Substitutions in a nanobody designed against a DinB superfamily protein

The target is a DinB superfamily protein from unclassified Phycisphaerae.

Target sequence: MHIAKSGITGSFASLQAVLGQLADVLAALNDEQYVRQPVGVIDGSFGGHVRHCLDHCESLCRGAASGLIDYDQRERGTPVETSRTAALAAIASIERSLAALDDAALTLPLRVTTLLAGDRAAITSDSSLGRELAFVLSHTVHHYALLAAICRTLGVPTPARFGFAPSTISYLDSPACAR

Starting nanobody, numbered sequentially along the chain: QVQLQESGGGLVQAGGSLTLSCAVSGLTFSSFSFGWFRQAPGKEREFVAAIWKFLGTTYYTDSVKGRFTISRDNAKNTVFLQMNSLKPEDTAVYYCAATPLSSLVYLRSPEHMDYWGQGTQVTVSS

Here is the predicted structure of the unmutated complex.
Amino acid sequence: MHIAKSGITGSFASLQAVLGQLADVLAALNDEQYVRQPVGVIDGSFGGHVRHCLDHCESLCRGAASGLIDYDQRERGTPVETSRTAALAAIASIERSLAALDDAALTLPLRVTTLLAGDRAAITSDSSLGRELAFVLSHTVHHYALLAAICRTLGVPTPARFGFAPSTISYLDSPACAR
Amino acid sequence: QVQLQESGGGLVQAGGSLTLSCAVSGLTFSSFSFGWFRQAPGKEREFVAAIWKFLGTTYYTDSVKGRFTISRDNAKNTVFLQMNSLKPEDTAVYYCAATPLSSLVYLRSPEHMDYWGQGTQVTVSS
Repeated sequence: MHIAKSGITGSFASLQAVLGQLADVLAALNDEQYVRQPVGVIDGSFGGHVRHCLDHCESLCRGAASGLIDYDQRERGTPVETSRTAALAAIASIERSLAALDDAALTLPLRVTTLLAGDRAAITSDSSLGRELAFVLSHTVHHYALLAAICRTLGVPTPARFGFAPSTISYLDSPACAR
Repeated sequence: QVQLQESGGGLVQAGGSLTLSCAVSGLTFSSFSFGWFRQAPGKEREFVAAIWKFLGTTYYTDSVKGRFTISRDNAKNTVFLQMNSLKPEDTAVYYCAATPLSSLVYLRSPEHMDYWGQGTQVTVSS
């Protein structure tokens, strides 16, 4: 008996799949829940965590085009933190950028700019698009665990496997697990 | 250049069946989700069915559930809509559409489709 492959193809598709999960959760919230500050559970609103995740995803997409990433450089005044409609539009834009990439791009060299001290010029480190994809995916999944906690305090159900890493989903769906 | 080309429309009697095809070129077929939309005279374009790119999961508007089946053939780069038990209310221009997006939230929405076919007329006589 052959073990069935995962239904997710390609490394960038893994990030798209977790962004699709987020879009599904956003559709299940109302605007008040999106911006509500959870008392005694986690710092930051659902919208704040979403903005943080999407800022990182957007930086990755820009880096794929420019060869340079600065995760600390953020667009001011975006409505993503306060508007579910804006977040859904941002997710769609990011997914379209990711869909234009294939696994040949994983070896693309990148430079990552980091501010190590407040009174120094930023330094630039060598990396690759594949390494930064792994970082952004892990960062996104980490925040989803926090979003799931917020949803529990709001009484909002989350989709099955929300906050699971793609490798965990593949294991759970494999024939070995299903026995 | 991306092209979606529908075929298989025509005139059919109520209770009959019809198969629509959508031949797709100019994109990586396996990286896209596909949908069928329809537009009756004087109405807005409405969602009919979608097939998701990751697992081939299908979704249908309530009025066609159990009667219509969307499918895709990756080897032929073709999307199908099998329409059974047709009713006069199914009369419309049917459009194939494509999007790289991965949530049903987008797949049900015409404004999130990146590419459209030209449409094929389906007429169901009573």

All structures and changes in binding are computational predictions, and none has been checked by measurement.

If serine 102 is changed to alanine in the starting binder, the first template, predicted binding drops sharply. In the template, this CDR3 serine hydrogen-bonds to target Glu95 and to the backbone of target Gln16. The variant cannot be placed reliably on the target, probably because alanine lacks the hydroxyl that helps anchor the loop.

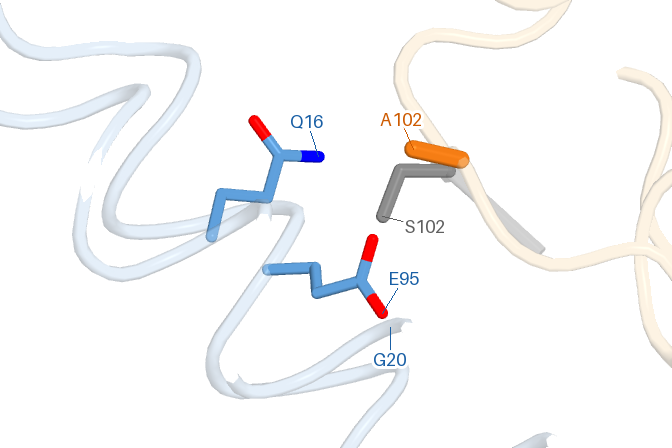
Serine 102 to alanine, with the old side chain in gray, the new one in orange, and target Gln16, Gly20 and Glu95 in blue. Only one of the repeated predictions is pictured each time, with dashes for its possible hydrogen bonds; the text counts only contacts that most of the models share.

For serine 103 to glutamine with histidine 112 to tyrosine, the prediction is much weaker binding. Binder Ser103 lies against target Gly20 and hydrogen-bonds to target Asp24, while the backbone of binder His112 bonds to target Arg96. Both CDR3 replacements are larger, but no dependable complex emerges, and neither can be blamed individually.

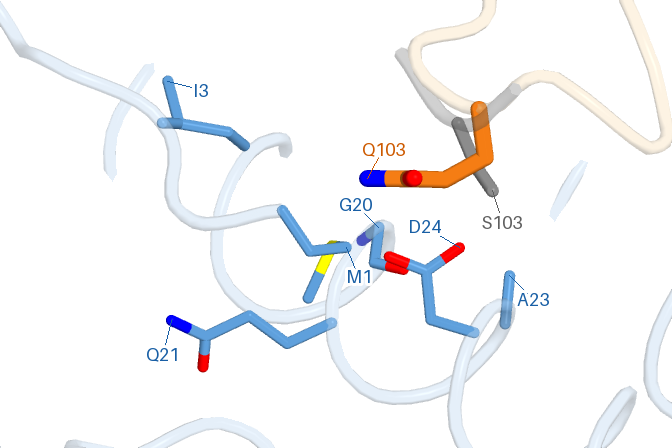
Serine 103 to glutamine, near target Gly20, Gln21, Ala23 and Asp24.

Taken on its own, leucine 101 to glutamine is predicted to disfavor binding. Binder Leu101 rests on Ala92, Glu95 and Arg96 of a target helix. Glutamine keeps no stable contact and the binder sits differently, suggesting that the aliphatic parts of these residues prefer a nonpolar partner.

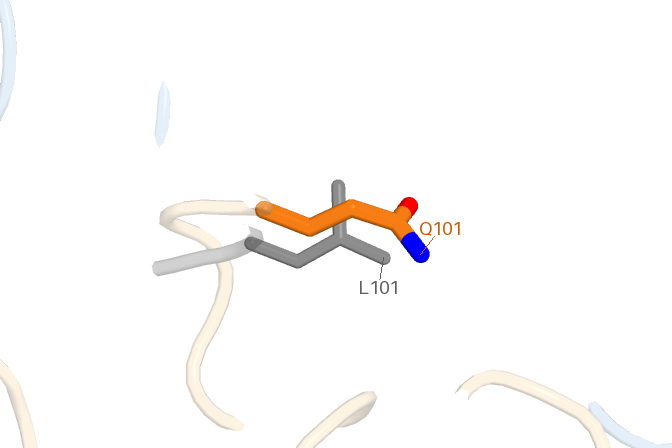
Leucine 101 to glutamine, with the old binder superimposed on the new pose.

When serine 31 is changed to lysine and leucine 104 to isoleucine, predicted binding goes up. In CDR1, Ser31 has no persistent partner, whereas the longer Lys31 hydrogen-bonds to the backbone of target Ala99 and Leu101, where a helix gives way to a loop. Binder residue 104 only grazes target Asp24 before and after, and binder Pro100 loses its packing against target Ala99. An amine suits the free carbonyls at a helix end, making lysine the likelier contributor, although its effect is not isolated. This design becomes the template.

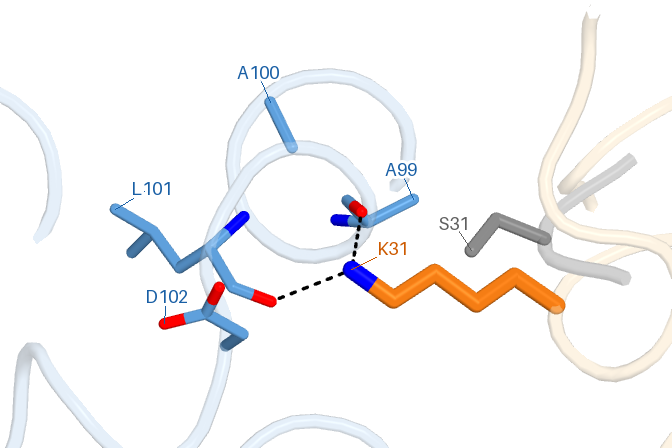
Serine 31 to lysine, with target Ala99, Ala100, Leu101 and Asp102.

For threonine 99 to alanine with isoleucine 104 back to leucine, computed binding is greatly weakened. Binder Thr99 and Ile104 only brush target Arg96 and Asp24, respectively, yet the variant has no reliable placement. These light contacts do not explain the loss. Since the starting binder accommodates Leu104, Thr99 may help shape CDR3, but this is an inference.

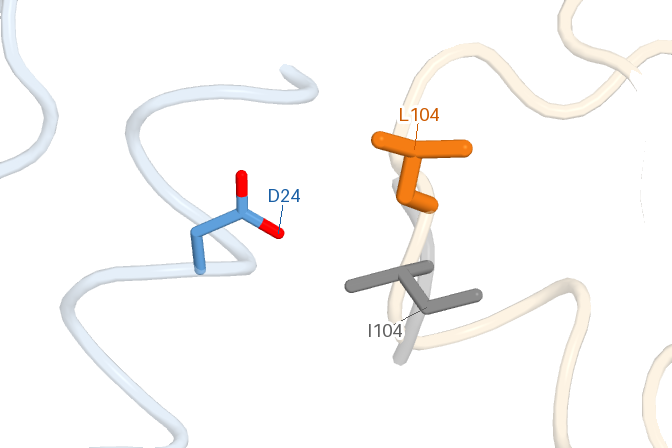
Isoleucine 104 to leucine beside target Asp24, with the variant superimposed on the earlier design's pose.

Taken together, phenylalanine 32 to tyrosine and tyrosine 106 to tryptophan are predicted to disfavor binding strongly. Binder residue 32 has no lasting target contact in either form. Binder Tyr106 packs against target Ala23, Ile91 and Ala92 and hydrogen-bonds to the backbone of target Leu88. Tryptophan covers all these residues but loses the bond.

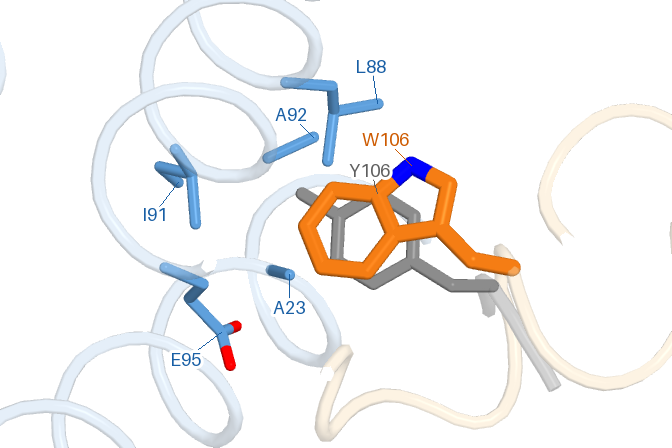
Tyrosine 106 to tryptophan, among target Ala23, Leu88, Ile91, Ala92 and Glu95.

If tyrosine 106 to tryptophan is the only substitution, predicted binding again falls steeply, so the loss does not require the change at binder position 32. The indole lies on the same nonpolar patch, without a hydrogen bond to target Leu88. In this template, the larger ring apparently does not make up for the missing hydroxyl.

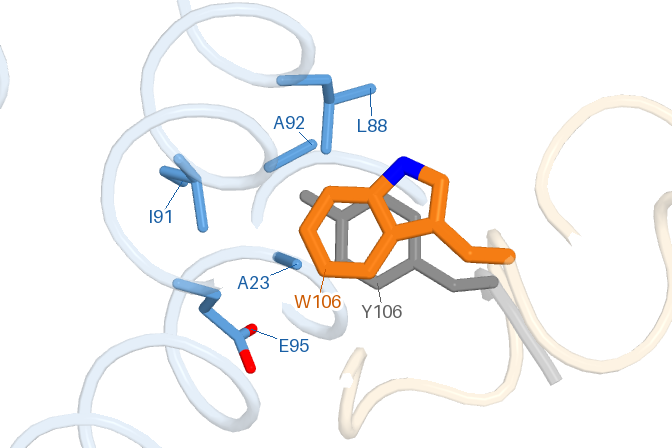
Tyrosine 106 to tryptophan, with target Ala23, Leu88, Ile91, Ala92 and Glu95.

For phenylalanine 54 to serine with leucine 101 to isoleucine, the prediction is a large loss of binding. In CDR2, Phe54 covers target Ala13, Gln16 and Ala17, while binder Leu101 meets target Ala92, Glu95 and Arg96. The variant finds no well-defined position. Removing the aromatic ring or moving the aliphatic branch closer to the backbone could each spoil the fit.

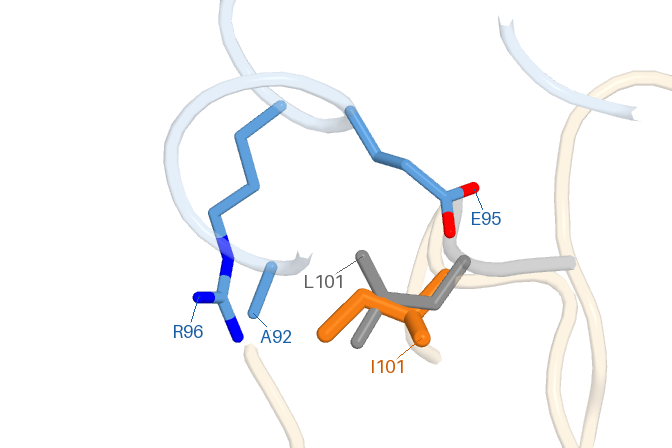
Leucine 101 to isoleucine, with target Ala92, Glu95 and Arg96.

As a pair, serine 102 to methionine and histidine 112 to arginine are expected to impair binding severely. The template residues hydrogen-bond to target Glu95 and Arg96, respectively, and the variant gives no trustworthy complex. Methionine, like alanine earlier, removes the serine hydroxyl, though the new arginine may also contribute.

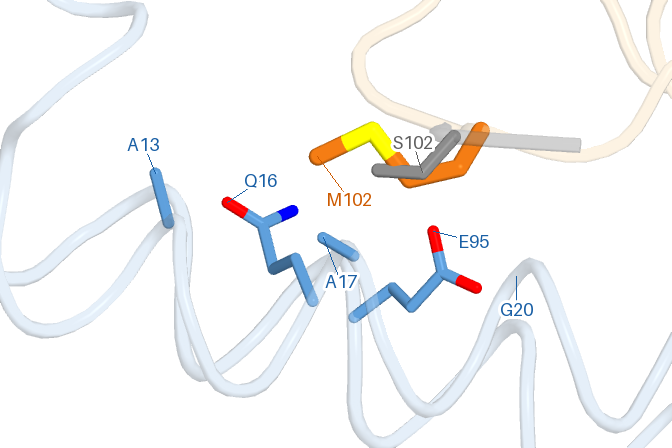
Serine 102 to methionine, near target Gln16, Ala17, Gly20 and Glu95.

If valine 105 is changed to methionine, predicted binding goes down markedly. Binder Val105 skims target Ala23, Asp24, Ala27 and Leu88, and methionine packs more firmly against the latter two. The contacts do not account for the loss, and closer packing alone is evidently no guarantee of a gain.

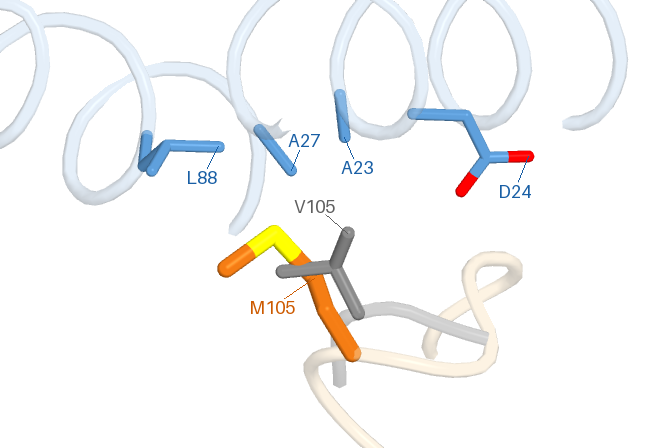
Valine 105 to methionine, with target Ala23, Asp24, Ala27 and Leu88.

For tyrosine 106 to methionine with aspartate 114 to tyrosine, modelled binding is far weaker than the template's. Binder Tyr106 occupies the patch around target Ile91, and binder Asp114 forms a salt bridge with target Arg96. Neither replacement holds a steady contact, and the binder shifts position. Losing the ring, the charge pair or both may be responsible.

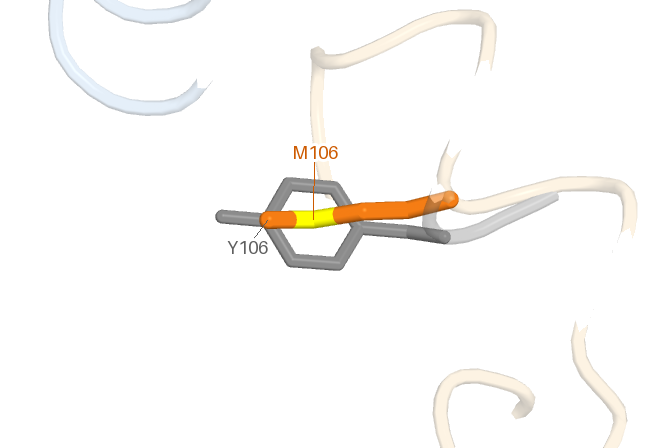
Tyrosine 106 to methionine, with the old binder superimposed on the new pose.

Taken together, leucine 101 to aspartate and serine 102 to tyrosine are predicted to be highly unfavorable. The original pair grips the target helix around Glu95 through packing and hydrogen bonds, whereas the variant cannot be positioned with confidence. A carboxylate near that glutamate and a bulky ring in place of serine are both plausible causes.

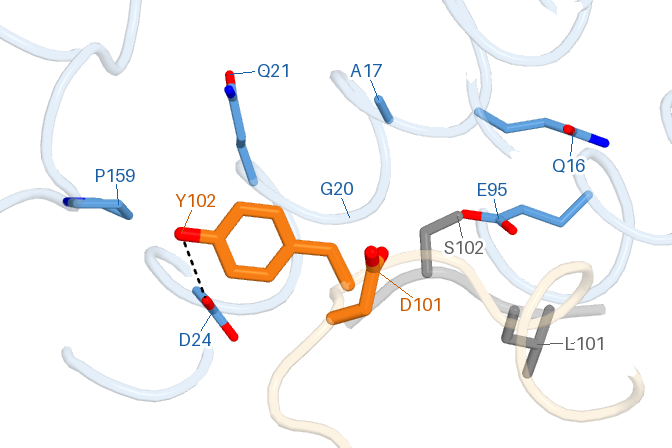
Serine 102 to tyrosine and leucine 101 to aspartate, near target Gln16, Gly20, Asp24 and Glu95.

If leucine 55 is changed to methionine, predicted binding stays about the same. Binder Leu55 in CDR2 rests against target Asp173, while methionine has no regular partner, so that contact seems to matter little. The template is retained.

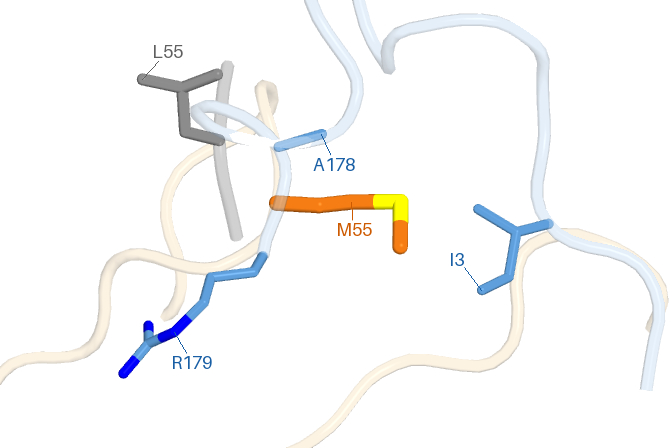
Leucine 55 to methionine, with the old binder superimposed on the new pose and target Ile3, Ala178 and Arg179 drawn.

For leucine 55 to aspartate with tyrosine 106 to tryptophan, the prediction is improved binding. Binder residue 55 trades its contact with target Asp173 for a hydrogen bond from its own backbone to target Ser6. Binder Trp106 again covers target Ala23, Leu88, Ile91 and Ala92 without tyrosine's hydrogen bond. Elsewhere, the backbones of binder Ile104 and Val105 gain bonds to target Asp24. Binder Lys53 and His112 lose their bonds to target Gln16 and Arg96, respectively, and binder Ser103 no longer packs against target Gly20.

Because tryptophan alone is strongly disfavored, Asp55 makes the difference in this background, perhaps by letting the interface settle in a way that suits the larger ring. Its effect without tryptophan is untested. Both substitutions enter the template.

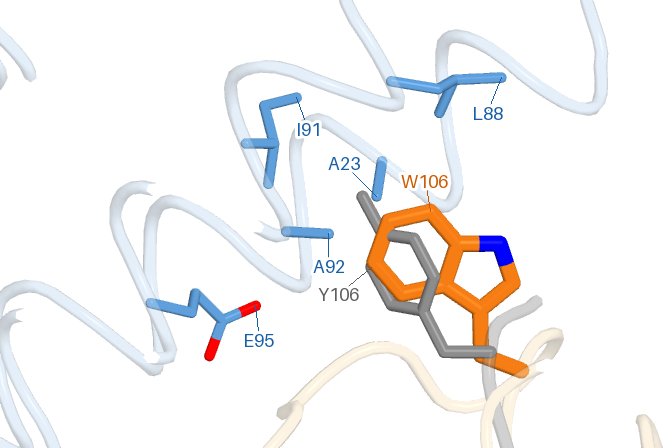
Tyrosine 106 to tryptophan, beside target Ala23, Leu88, Ile91, Ala92 and Glu95.

On its own, threonine 57 to serine is predicted to favor binding. Neither residue at this CDR2 position consistently touches the target, so the contacts offer no explanation, though removing a methyl group could affect the loop indirectly. Ser57 is carried forward.

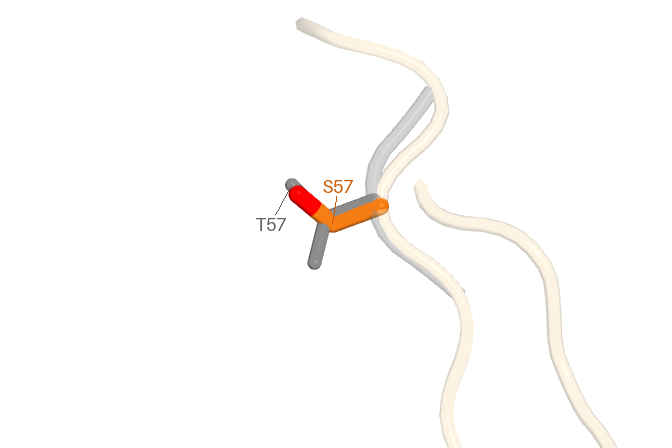
Threonine 57 to serine, with no target residue near enough to be drawn.

When lysine 53 is changed to arginine and histidine 112 to alanine, predicted binding falls greatly. Binder Lys53 lightly touches target Ser6 and Gln16, as binder His112 does target Arg96. The new arginine hydrogen-bonds to target Gln16, the alanine backbone bonds to target Arg96, and binder Ser102 and Ser103 gain contacts with target Gly20. However, binder Val105 loses its bond and packing with target Asp24, and binder Trp106 comes off target Ala23. These losses may outweigh the gains, though neither substitution is tested alone.

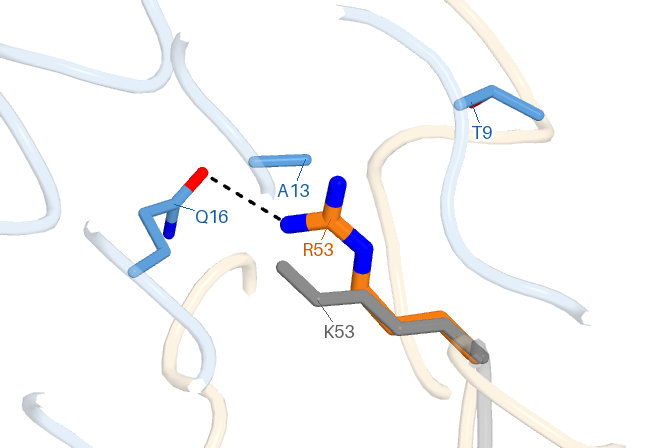
Lysine 53 to arginine, with target Thr9, Ala13 and Gln16.

For serine 103 to alanine with valine 105 to phenylalanine, computed binding is essentially unchanged. Binder residue 103 gives up its hydrogen bond to target Asp24 and lies against target Gly20. Binder Phe105 keeps valine's backbone bond and packing with target Asp24 and extends over target Ala23, Ala27 and Leu88. The added packing may offset the lost bond. Neither substitution is kept.

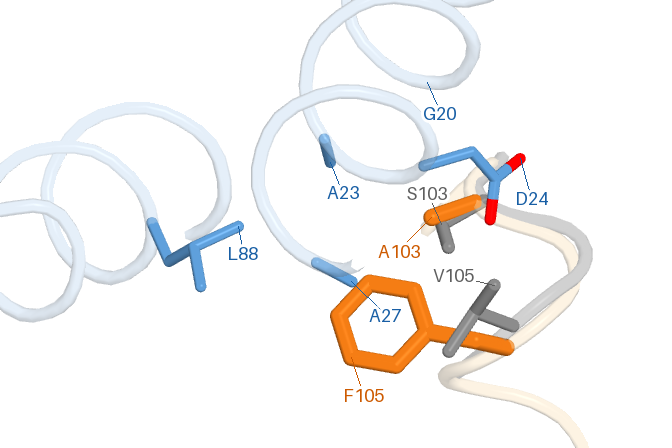
Valine 105 to phenylalanine and serine 103 to alanine, with target Gly20, Ala23, Asp24, Ala27 and Leu88.

The best design overall carries serine 31 to lysine, leucine 55 to aspartate, threonine 57 to serine, leucine 104 to isoleucine and tyrosine 106 to tryptophan. It is predicted to bind far better than the starting nanobody, and its interface is modelled with confidence.

Final sequence: QVQLQESGGGLVQAGGSLTLSCAVSGLTFSKFSFGWFRQAPGKEREFVAAIWKFDGSTYYTDSVKGRFTISRDNAKNTVFLQMNSLKPEDTAVYYCAATPLSSIVWLRSPEHMDYWGQGTQVTVSS

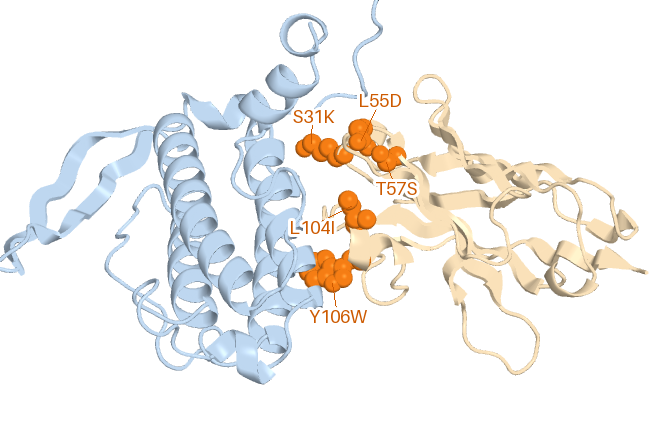
The whole final complex, with the target in pale blue, the binder in pale orange, and side chains that differ from the start as orange spheres.

Against this target, the predictions favor an interface carried mainly by binder CDR3. They favor nonpolar leucine at 101 against target Ala92, Glu95 and Arg96, a small hydroxyl side chain at 102 between target Gln16 and Glu95, and hydrogen bonds from 103 to 105 to target Asp24, partly through the backbone. Binder position 106 suits an aromatic ring over target Ala23, Leu88, Ile91 and Ala92, with tryptophan favored only alongside binder Asp55. Around this core, the best binder has Lys31 reaching the target backbone at a helix end, Phe54 covering target Ile8, Ala13 and Ala17, the Pro100 backbone bonding to target Gln16, and Asp114 pairing with target Arg96. Away from the contacts, serine is preferred at binder position 57.

The predictions argue against a polar residue at binder position 101, loss of serine at 102 and methionine at 105. Less directly, paired substitutions caution against removing the ring at 54 or the charge at 114, and against gaining contacts at the expense of the hold on target Ala23 and Asp24.